# Designing a minibinder against the arginine decarboxylase AaxB

The target is AaxB, a bacterial pyruvoyl-dependent arginine decarboxylase.

Target sequence: MIIKTPTKFFLVSGSSEGFSLLNAFDGALLASGVGDTNLVRMSSILPPGCEEIKPPPVPMPQGALVPVAYAALNSDVPGEVISAAVAIGIPKDGNRAGLIMEYSARAEESVVVAQVKKMVEKGMEMRNREIKEIMAISATHRVTGIGAAFAGVVLWD

Starting binder sequence: QNYRYSDEEFREFLEMFQELAGDDGYISLDEFRELFEELAEENGYDYDEDAYYDFLNDFKDYAQRQGYYVLSYYRDDGYIEIYYRQ

Structure prediction before any mutation:
């Protein structure tokens, strides 16, 4: 059975400290507004003509299956700066799919964003697609105990 | 010193942000950093890189509790947008 292709997307990000590595990741999802949903990890394809919206003003239904392409990183090294980012390449030809890339590292936001944008450029080059625009979202977090950073593209209707 | 900002200080920062951002609701990441440094200096707090990231962590937590999204976007240059999600 083929799942219906989403028509909208929005960008989310968040970070958190937590009791354990998994609790920190859970907190980052809560901070991103997706913590009470079940994420279905998508690979890298933005449907053709997908419309950007802002994150919904009402909470998503608890337990909903939410398709998301995301970057995440957690760390238990105090003082360490971690960053997660996703980037989207929108093709000039609106009948073609866009590309989502994800990257995270123990580095400042600017380093991670530059890398993930480059990954989009390379992936679009491989597809012989001209880029209309690249957009990205990121989260950066300085670890104090155990922390996590998360950035994602939620595919929505 | 290892100071944690109060909710009142975060409220002041959010007001400074909103005044600078205007109806657009966003400012550059450089402007955001400058607002932080201004707040920190006015209160005699540190504003080195470690202090900035600690502030950013705690400010995002404050904003979330107040019902705001705080999102760092990159279309050309980096900017930060803060808006009420209700």
């Amino acid at each position: 059975m083929i799942i219906k292709t989403p028509t909208k997307f929005f960008l989310v990000s968040g970070s958190s400290e937590g009791f354990s590595l998994l609790n920190a990741f859970d907190g980052a999802l809560l901070a991103s507004g997706v913590g009470d949903t079940n994420l279905v990890r998508m690979s890298s394809i933005l449907p053709p003509g997908c419309e950007e919206i802002k994150p919904p003003p009402v909470p998503m239904p608890q337990g909903a299956l939410v398709p998301v392409a995301y970057a995440a990183l957690n760390s238990d090294v105090p003082g360490e700066v971690i960053s997660a980012a996703v980037a989207i390449g929108i093709p000039k030809d609106g009948n073609r799919a866009g590309l989502i890339m994800e990257y995270s590292a123990r580095a400042e936001e600017s380093v991670v964003v530059a890398q993930v944008k480059k990954m989009v450029e390379k992936g679009m080059e491989m597809r012989n697609r001209e880029i209309k625009e690249i957009m990205a979202i990121s989260a950066t977090h300085r670890v104090t105990g155990i922390g996590a950073a998360f950035a994602g593209v939620v595919l929505w209707d | 010193q290892n100071y944690r900002y109060s909710d009142e200080e975060f409220r002041e920062f959010l007001e400074m942000f909103q005044e600078l951002a205007g109806d657009d609701g966003y400012i550059s990441l450089d402007e955001f950093r400058e607002l932080f440094e201004e707040l920190a200096e006015e209160n005699g707090y540190d504003y080195d890189e470690d202090a900035y990231y600690d502030f950013l962590n705690d400010f995002k937590d404050y904003a979330q509790r107040q019902g705001y999204y705080v999102l760092s976007y990159y279309r050309d240059d980096g900017y930060i947008e803060i808006y009420y999600r209700q």

All structures and binding effects described here are computed predictions, plausible but unmeasured.

## Step 1: Y74L and R75N

The binder's Tyr74 hydrogen-bonds to the target's Glu109, packs against Glu109, Val113 and Ala136, and pairs its backbone with Ala136. Its neighbour Arg75 forms salt bridges with the target's Glu52 and Glu133. What do Y74L and R75N do together?

Result: The pair is predicted to be severely damaging, and the starting design remains the current lead. No reliable bound structure emerges. Leucine lacks the hydroxyl and asparagine the charge, so either could be responsible.

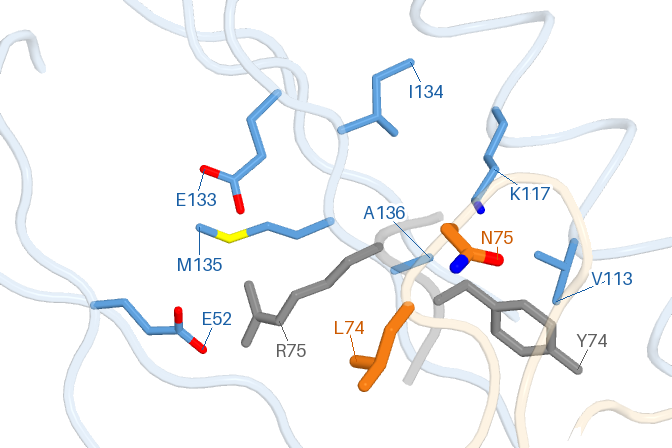
Y74L and R75N near the target's Glu52, Val113, Glu133 and Ala136, with old side chains in gray, new ones in orange and target residues in blue. Here and below, any dashes link polar atoms that lie close in one sampled model; the text goes by what most predictions agree on, which may be fewer bonds.

## Step 2: D54P and E81S

Asp54, in the binder's third helix, packs against the target's Arg142 and pairs with its charge. Glu81, on the binder's second strand, forms a salt bridge with the target's Lys54. How do D54P and E81S fare?

Result: They are predicted to be very damaging and are dropped. The binder cannot be placed with confidence. Both acidic groups are gone, and proline may also distort the helix.

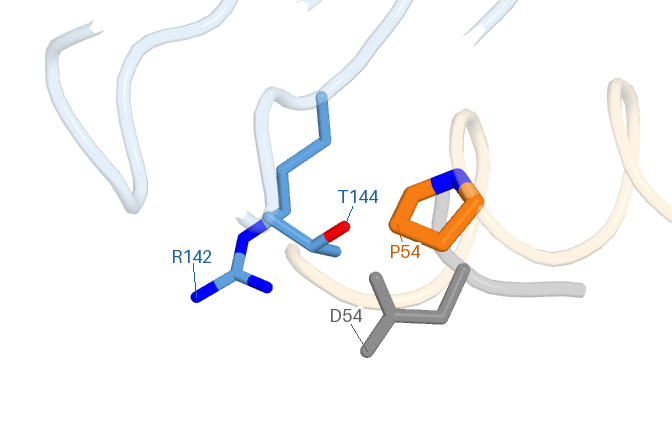
D54P beside the target's Arg142 and Thr144, with the variant laid onto the earlier design's pose.

## Step 3: D54Y and S72Y

The binder's Asp54 engages the target's Arg142, while Ser72, on its first strand, makes a backbone hydrogen bond with the target's Ser138. What if D54Y and S72Y put tyrosine at both positions?

Result: This step is predicted to be highly damaging, so the current lead stands. The binding mode becomes uncertain. Lost charge at 54 or a bulky ring crowding the paired strands could explain it.

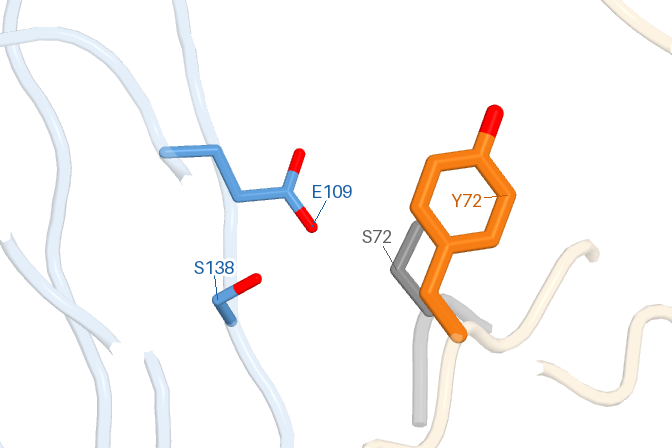
S72Y with the target's Glu109 and Ser138.

## Step 4: D54E and R85I

The binder's Asp54 forms a salt bridge with the target's Arg142, and Arg85, near the binder's C-terminus, only grazes the target's Pro57. What follows from D54E and R85I?

Result: The combination is predicted to be severely damaging and is not kept. There is no dependable model of the complex. Glutamate retains the charge, so its extra length may matter, but the loss of Arg85 could equally be the cause.

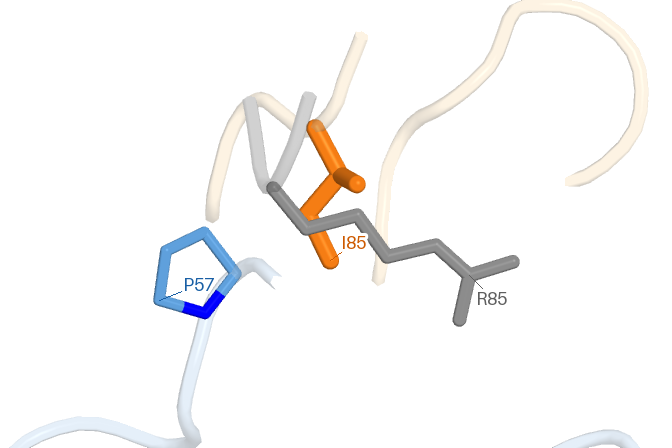
R85I beside the target's Pro57.

## Step 5: N57Q and R75V

Asn57, in the binder's third helix, packs against the target's His141 and hydrogen-bonds to it and to the backbone of Arg142. The binder's Arg75 pairs with the target's Glu52 and Glu133. What is the effect of N57Q with R75V?

Result: Together they are predicted to be strongly damaging, leaving the current lead unchanged. No trustworthy pose is found. Valine cannot form salt bridges and the longer glutamine may misplace its amide, but these effects cannot be separated here.

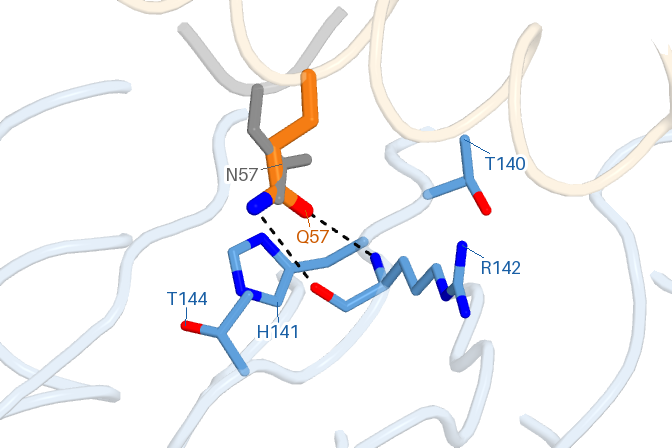
N57Q with the target's Thr140, His141, Arg142 and Thr144.

## Step 6: N57L and Y74A

The binder's Asn57 hydrogen-bonds to the target's His141 and Arg142, and its Tyr74 lies against the target's Glu109, Val113 and Ala136. How does the design respond to N57L and Y74A?

Result: These substitutions are predicted to be very damaging and are discarded. The binder's position is unresolved. Neither new side chain can hydrogen-bond, and alanine probably leaves the ring's space empty.

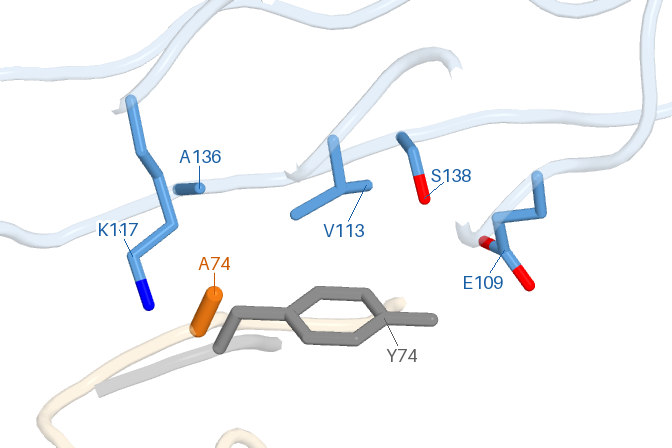
Y74A among the target's Glu109, Val113, Lys117, Ala136 and Ser138.

## Step 7: D50A

Asp50, one helical turn before the binder's Asp54, also packs against the target's Arg142 and forms a salt bridge with it. What does D50A do alone?

Result: It is predicted to be severely damaging, so the starting design is still the current lead. No credible bound arrangement remains. This single substitution suggests that Asp54 is not enough to hold Arg142 without the carboxylate at 50.

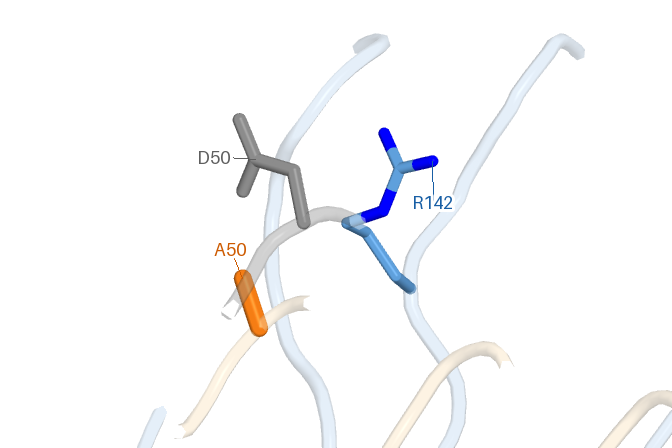
D50A beside the target's Arg142.

## Step 8: L71M

Leu71, on the binder's first strand, packs against the target's Ile137. What happens with L71M, which introduces an unbranched hydrophobic side chain?

Result: The substitution is predicted to be advantageous, and this design becomes the current lead. Met71 keeps the Ile137 contact and also reaches the target's Ser13, although the binder's Arg75 loses its salt bridge with Glu133. A flexible, unbranched chain may fit this spot more easily than leucine.

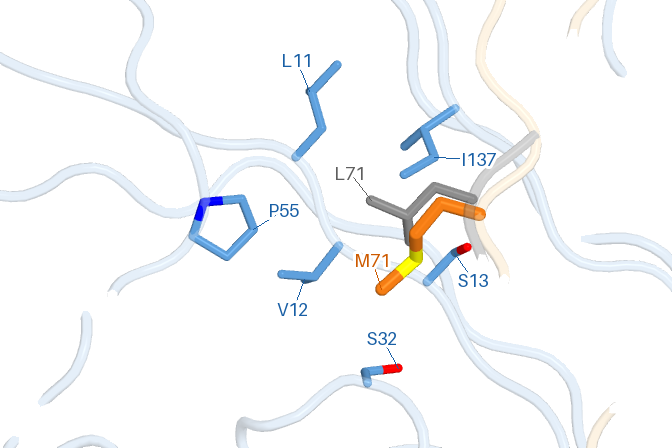
L71M among the target's Leu11, Val12, Ser13, Ser32 and Ile137.

## Step 9: N57L

The binder's Asn57 hydrogen-bonds to the target's His141 and the Arg142 backbone. How does N57L, similar in size but nonpolar, fare by itself?

Result: It is predicted to be damaging and is not adopted. Leu57 packs against the target's Thr140 and Arg142 without those hydrogen bonds, and the binder's Asp50 loses its hold on Arg142. The binder's Lys60 gains a salt bridge with Glu109 and its Gln64 a hydrogen bond to the Ser15 backbone, but these apparently do not compensate. The amide probably helps position the helix.

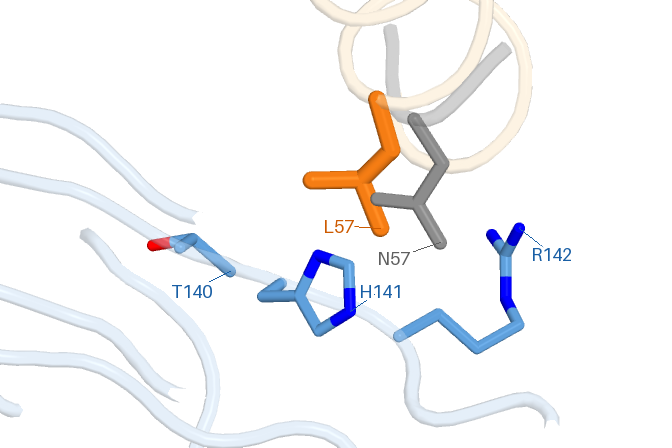
N57L with the target's Thr140, His141 and Arg142, with the old binder laid onto the new pose.

## Step 10: M71A

The binder's Met71 rests against the target's Ser13 and Ile137. What comes of shortening it with M71A?

Result: The change is predicted to be tolerated, with essentially no gain or loss, and the current lead keeps Met71. Ala71 hardly reaches either residue. The binder's Tyr69 leaves the target's Gly33, while new hydrogen bonds link binder Tyr69, Tyr74 and Asp76 to target Ser13, Ser138 and Lys117, respectively. These may offset the lost packing. Since alanine matches methionine, avoiding leucine's branched shape may matter more than added contact.

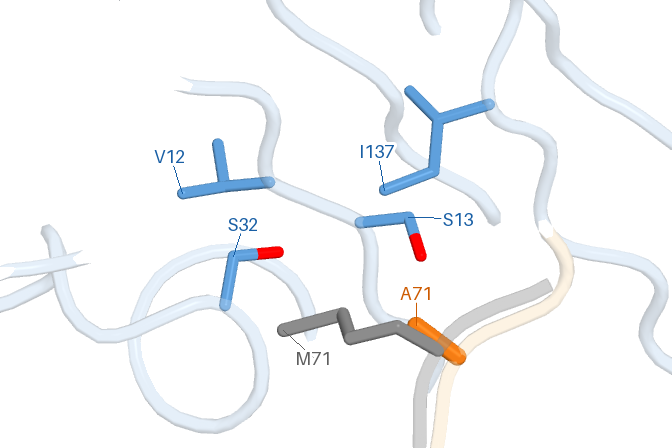
M71A with the target's Val12, Ser13, Ser32 and Ile137.

## Step 11: Y53F and Y83F

Tyr53, in the binder's third helix, packs against the target's Val81, Thr140 and Arg142. Tyr83, on its second strand, now only brushes the target's Pro55. What does removing both hydroxyls with Y53F and Y83F do?

Result: The pair is predicted to be strongly advantageous and joins Met71 in the new current lead. Phe53 keeps the same partners and Phe83 packs against Pro55, while the binder's Met71 loses contact with Ser13. Neither hydroxyl was hydrogen-bonding to the target, so plain rings may be less costly to bury. Neither substitution can be credited alone.

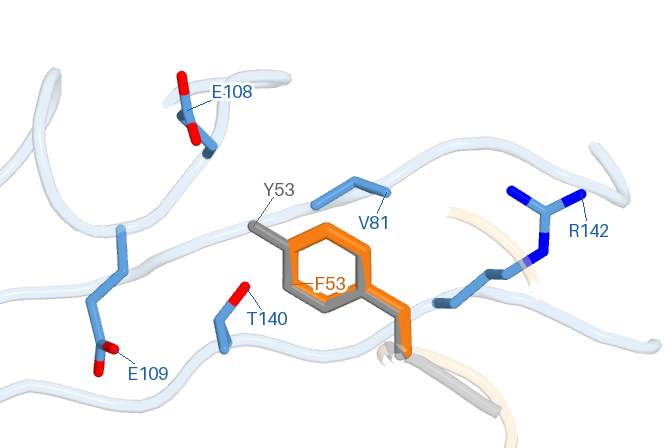
Y53F among the target's Val81, Glu108, Glu109, Thr140 and Arg142.

## Step 12: R85F

The binder's Arg85 makes only glancing contact with Pro57, in a proline-rich loop of the target. How does R85F, placing a ring there, turn out?

Result: The ring is predicted to be highly damaging, and Arg85 stays. Phe85 packs against the target's Pro55, Pro56 and Pro57, while the binder's Asn57 stops packing against His141. The added contacts do not explain the decline, though a pull at this edge might disturb the helix.

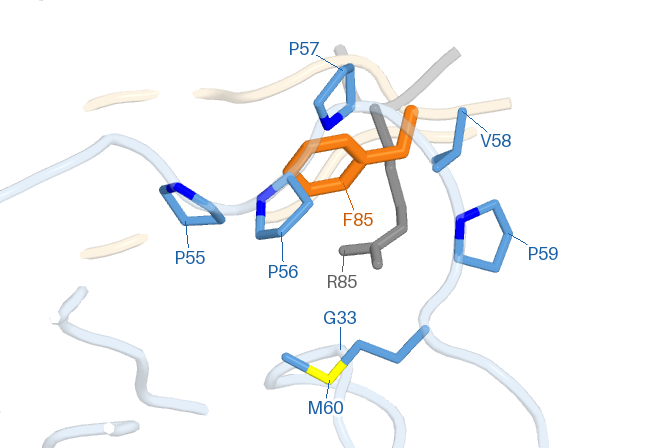
R85F beside the target's Pro55, Pro56, Pro57, Val58 and Pro59.

## Step 13: R75K

In the current lead, Arg75 forms a salt bridge with the target's Glu52 and packs against its Met135. What is the effect of R75K, which retains the positive charge?

Result: Lysine is predicted to be severely damaging and is rejected. It keeps both interactions, though the binder's Asp50 no longer packs against the target's Arg142. The contacts hardly account for so large an effect; arginine's broad, flat guanidinium group may offer something beyond charge.

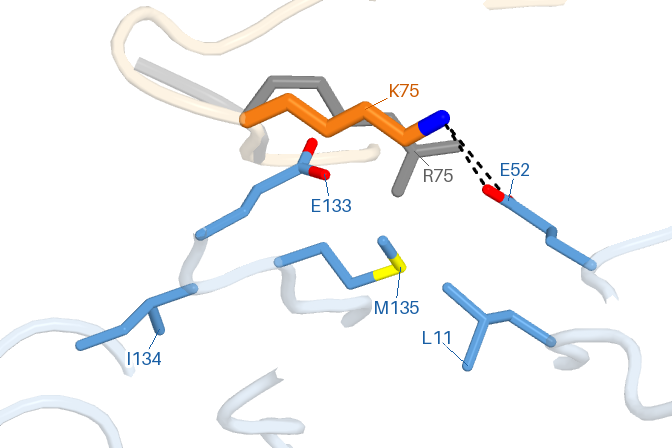
R75K with the target's Leu11, Glu52, Glu133 and Met135.

## Step 14: N57Q

The binder's Asn57 now packs against the target's His141 and Arg142 and hydrogen-bonds to both. What happens when N57Q alone lengthens it by one carbon?

Result: This substitution is predicted to be damaging, so the current lead retains Asn57. Gln57 still packs against His141 and bonds to the Arg142 backbone, but loses the His141 hydrogen bond. The binder's Asp50 and Tyr74 stop packing against Arg142 and Glu109, respectively, although its Arg75 gains bonds to the target's Lys117 and Glu133. Taken with N57L, this suggests that both the amide and its short reach matter.

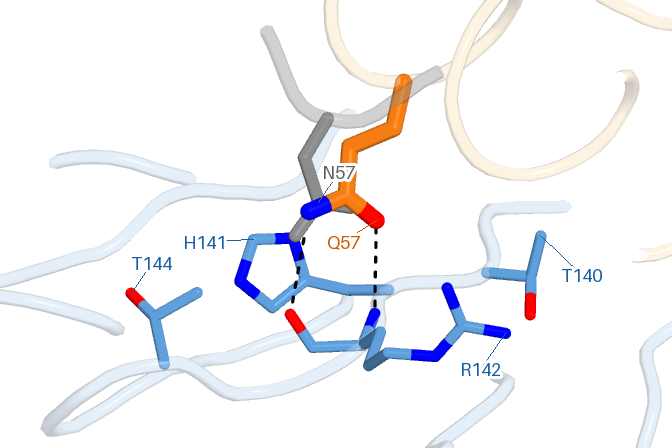
N57Q beside the target's Thr140, His141, Arg142 and Thr144.

## Step 15: Y73Q and D76V

Tyr73, on the binder's first strand, packs against the target's Leu11 and Ile137. Asp76, in the following loop, has marginal contact with the target's Lys117. How do Y73Q and D76V fare?

Result: They are predicted to be very damaging and are set aside. The complex can no longer be modelled reliably. Glutamine probably covers the hydrophobic patch poorly, though valine might also upset the loop.

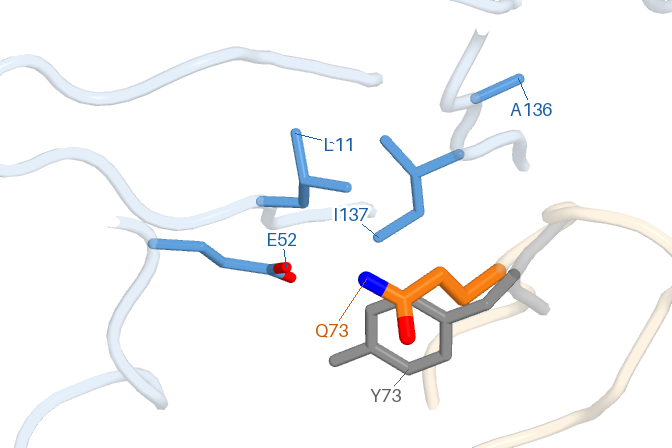
Y73Q with the target's Leu11, Glu52, Ala136 and Ile137.

## Step 16: L29K and K60N

Leu29, in the binder's second helix, has no consistent target contact. Lys60, in its third, just skims the target's Ser15 and Thr140. What do L29K and K60N bring?

Result: This combination is predicted to be strongly damaging, and the current lead holds. Lys29 forms a salt bridge with the target's Glu109 and Asn60 only grazes Ser15, while the binder's Asn57 loses its packing against His141 and Arg142. The helix may shift, or losing leucine may loosen the binder's own fold.

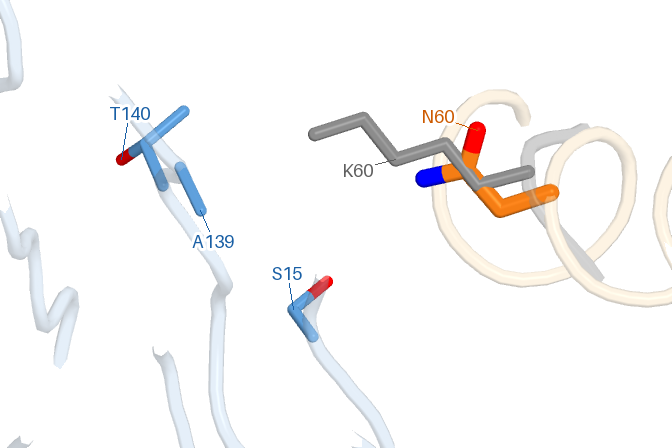
K60N near the target's Ser15, Ala139 and Thr140.

## Step 17: Q64E and M71I

Gln64, in the binder's third helix, packs against the target's Ala31, and Met71 now contacts the target's Val12, Ser32 and Ile137. What follows from Q64E and M71I?

Result: The pair is predicted to be severely damaging and is not carried forward. Glu64 still meets Ala31, but Ile71 touches only Ile137, which the binder's Tyr73 no longer packs against. The binder's Arg75 regains its salt bridge with Glu133. A branched residue at 71 may again fit poorly, or the new charge at 64 may be costly beside a nonpolar residue.

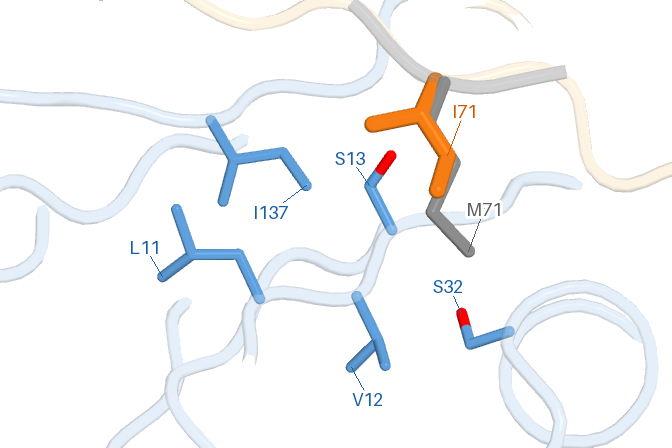
M71I among the target's Leu11, Val12, Ser13, Ser32 and Ile137.

## The final design and what the target wants

The best design overall comes from step 11 and carries Y53F, L71M and Y83F. It is predicted to bind far better than the start, with a confidently modelled interface.

Final binder sequence: QNYRYSDEEFREFLEMFQELAGDDGYISLDEFRELFEELAEENGYDYDEDAYFDFLNDFKDYAQRQGYYVMSYYRDDGYIEIFYRQ

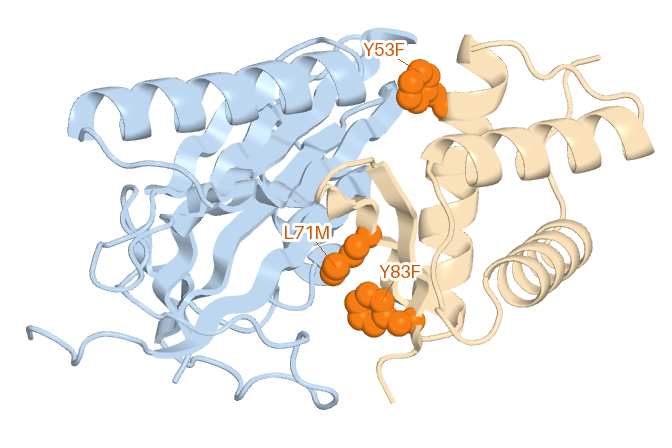
The whole final complex, with the target in pale blue, the binder in pale orange and the side chains that differ from the start as orange spheres.

On the binder's third helix, the predictions favor Asp50 and Asp54 facing the target's Arg142, and Asn57 bonding to the target's His141 and Arg142 backbone. Single substitutions support Asp50 and Asn57; Asp54 is only ever changed alongside another residue.

On the binder's first strand, they favor retaining the backbone pairing of Ser72 and Tyr74 with the target's Ser138 and Ala136. Aromatic side chains appear to suit 73, over the target's Leu11 and Ile137, and 74, against its Glu109 and Val113, though both inferences rest on paired substitutions. Methionine or alanine is preferred to leucine at 71, and arginine to lysine at 75, beside the target's Glu52 and Met135. Phenylalanines at 53 and 83 are favored as a pair, against the target's Val81 and Pro55, respectively.

The predictions argue against removing the acid at 50, lengthening the amide at 57 or making it nonpolar, and placing phenylalanine at 85. Extra packing or a new salt bridge at the rim does not ensure stronger predicted binding, particularly when contacts with the target's His141 and Arg142 weaken.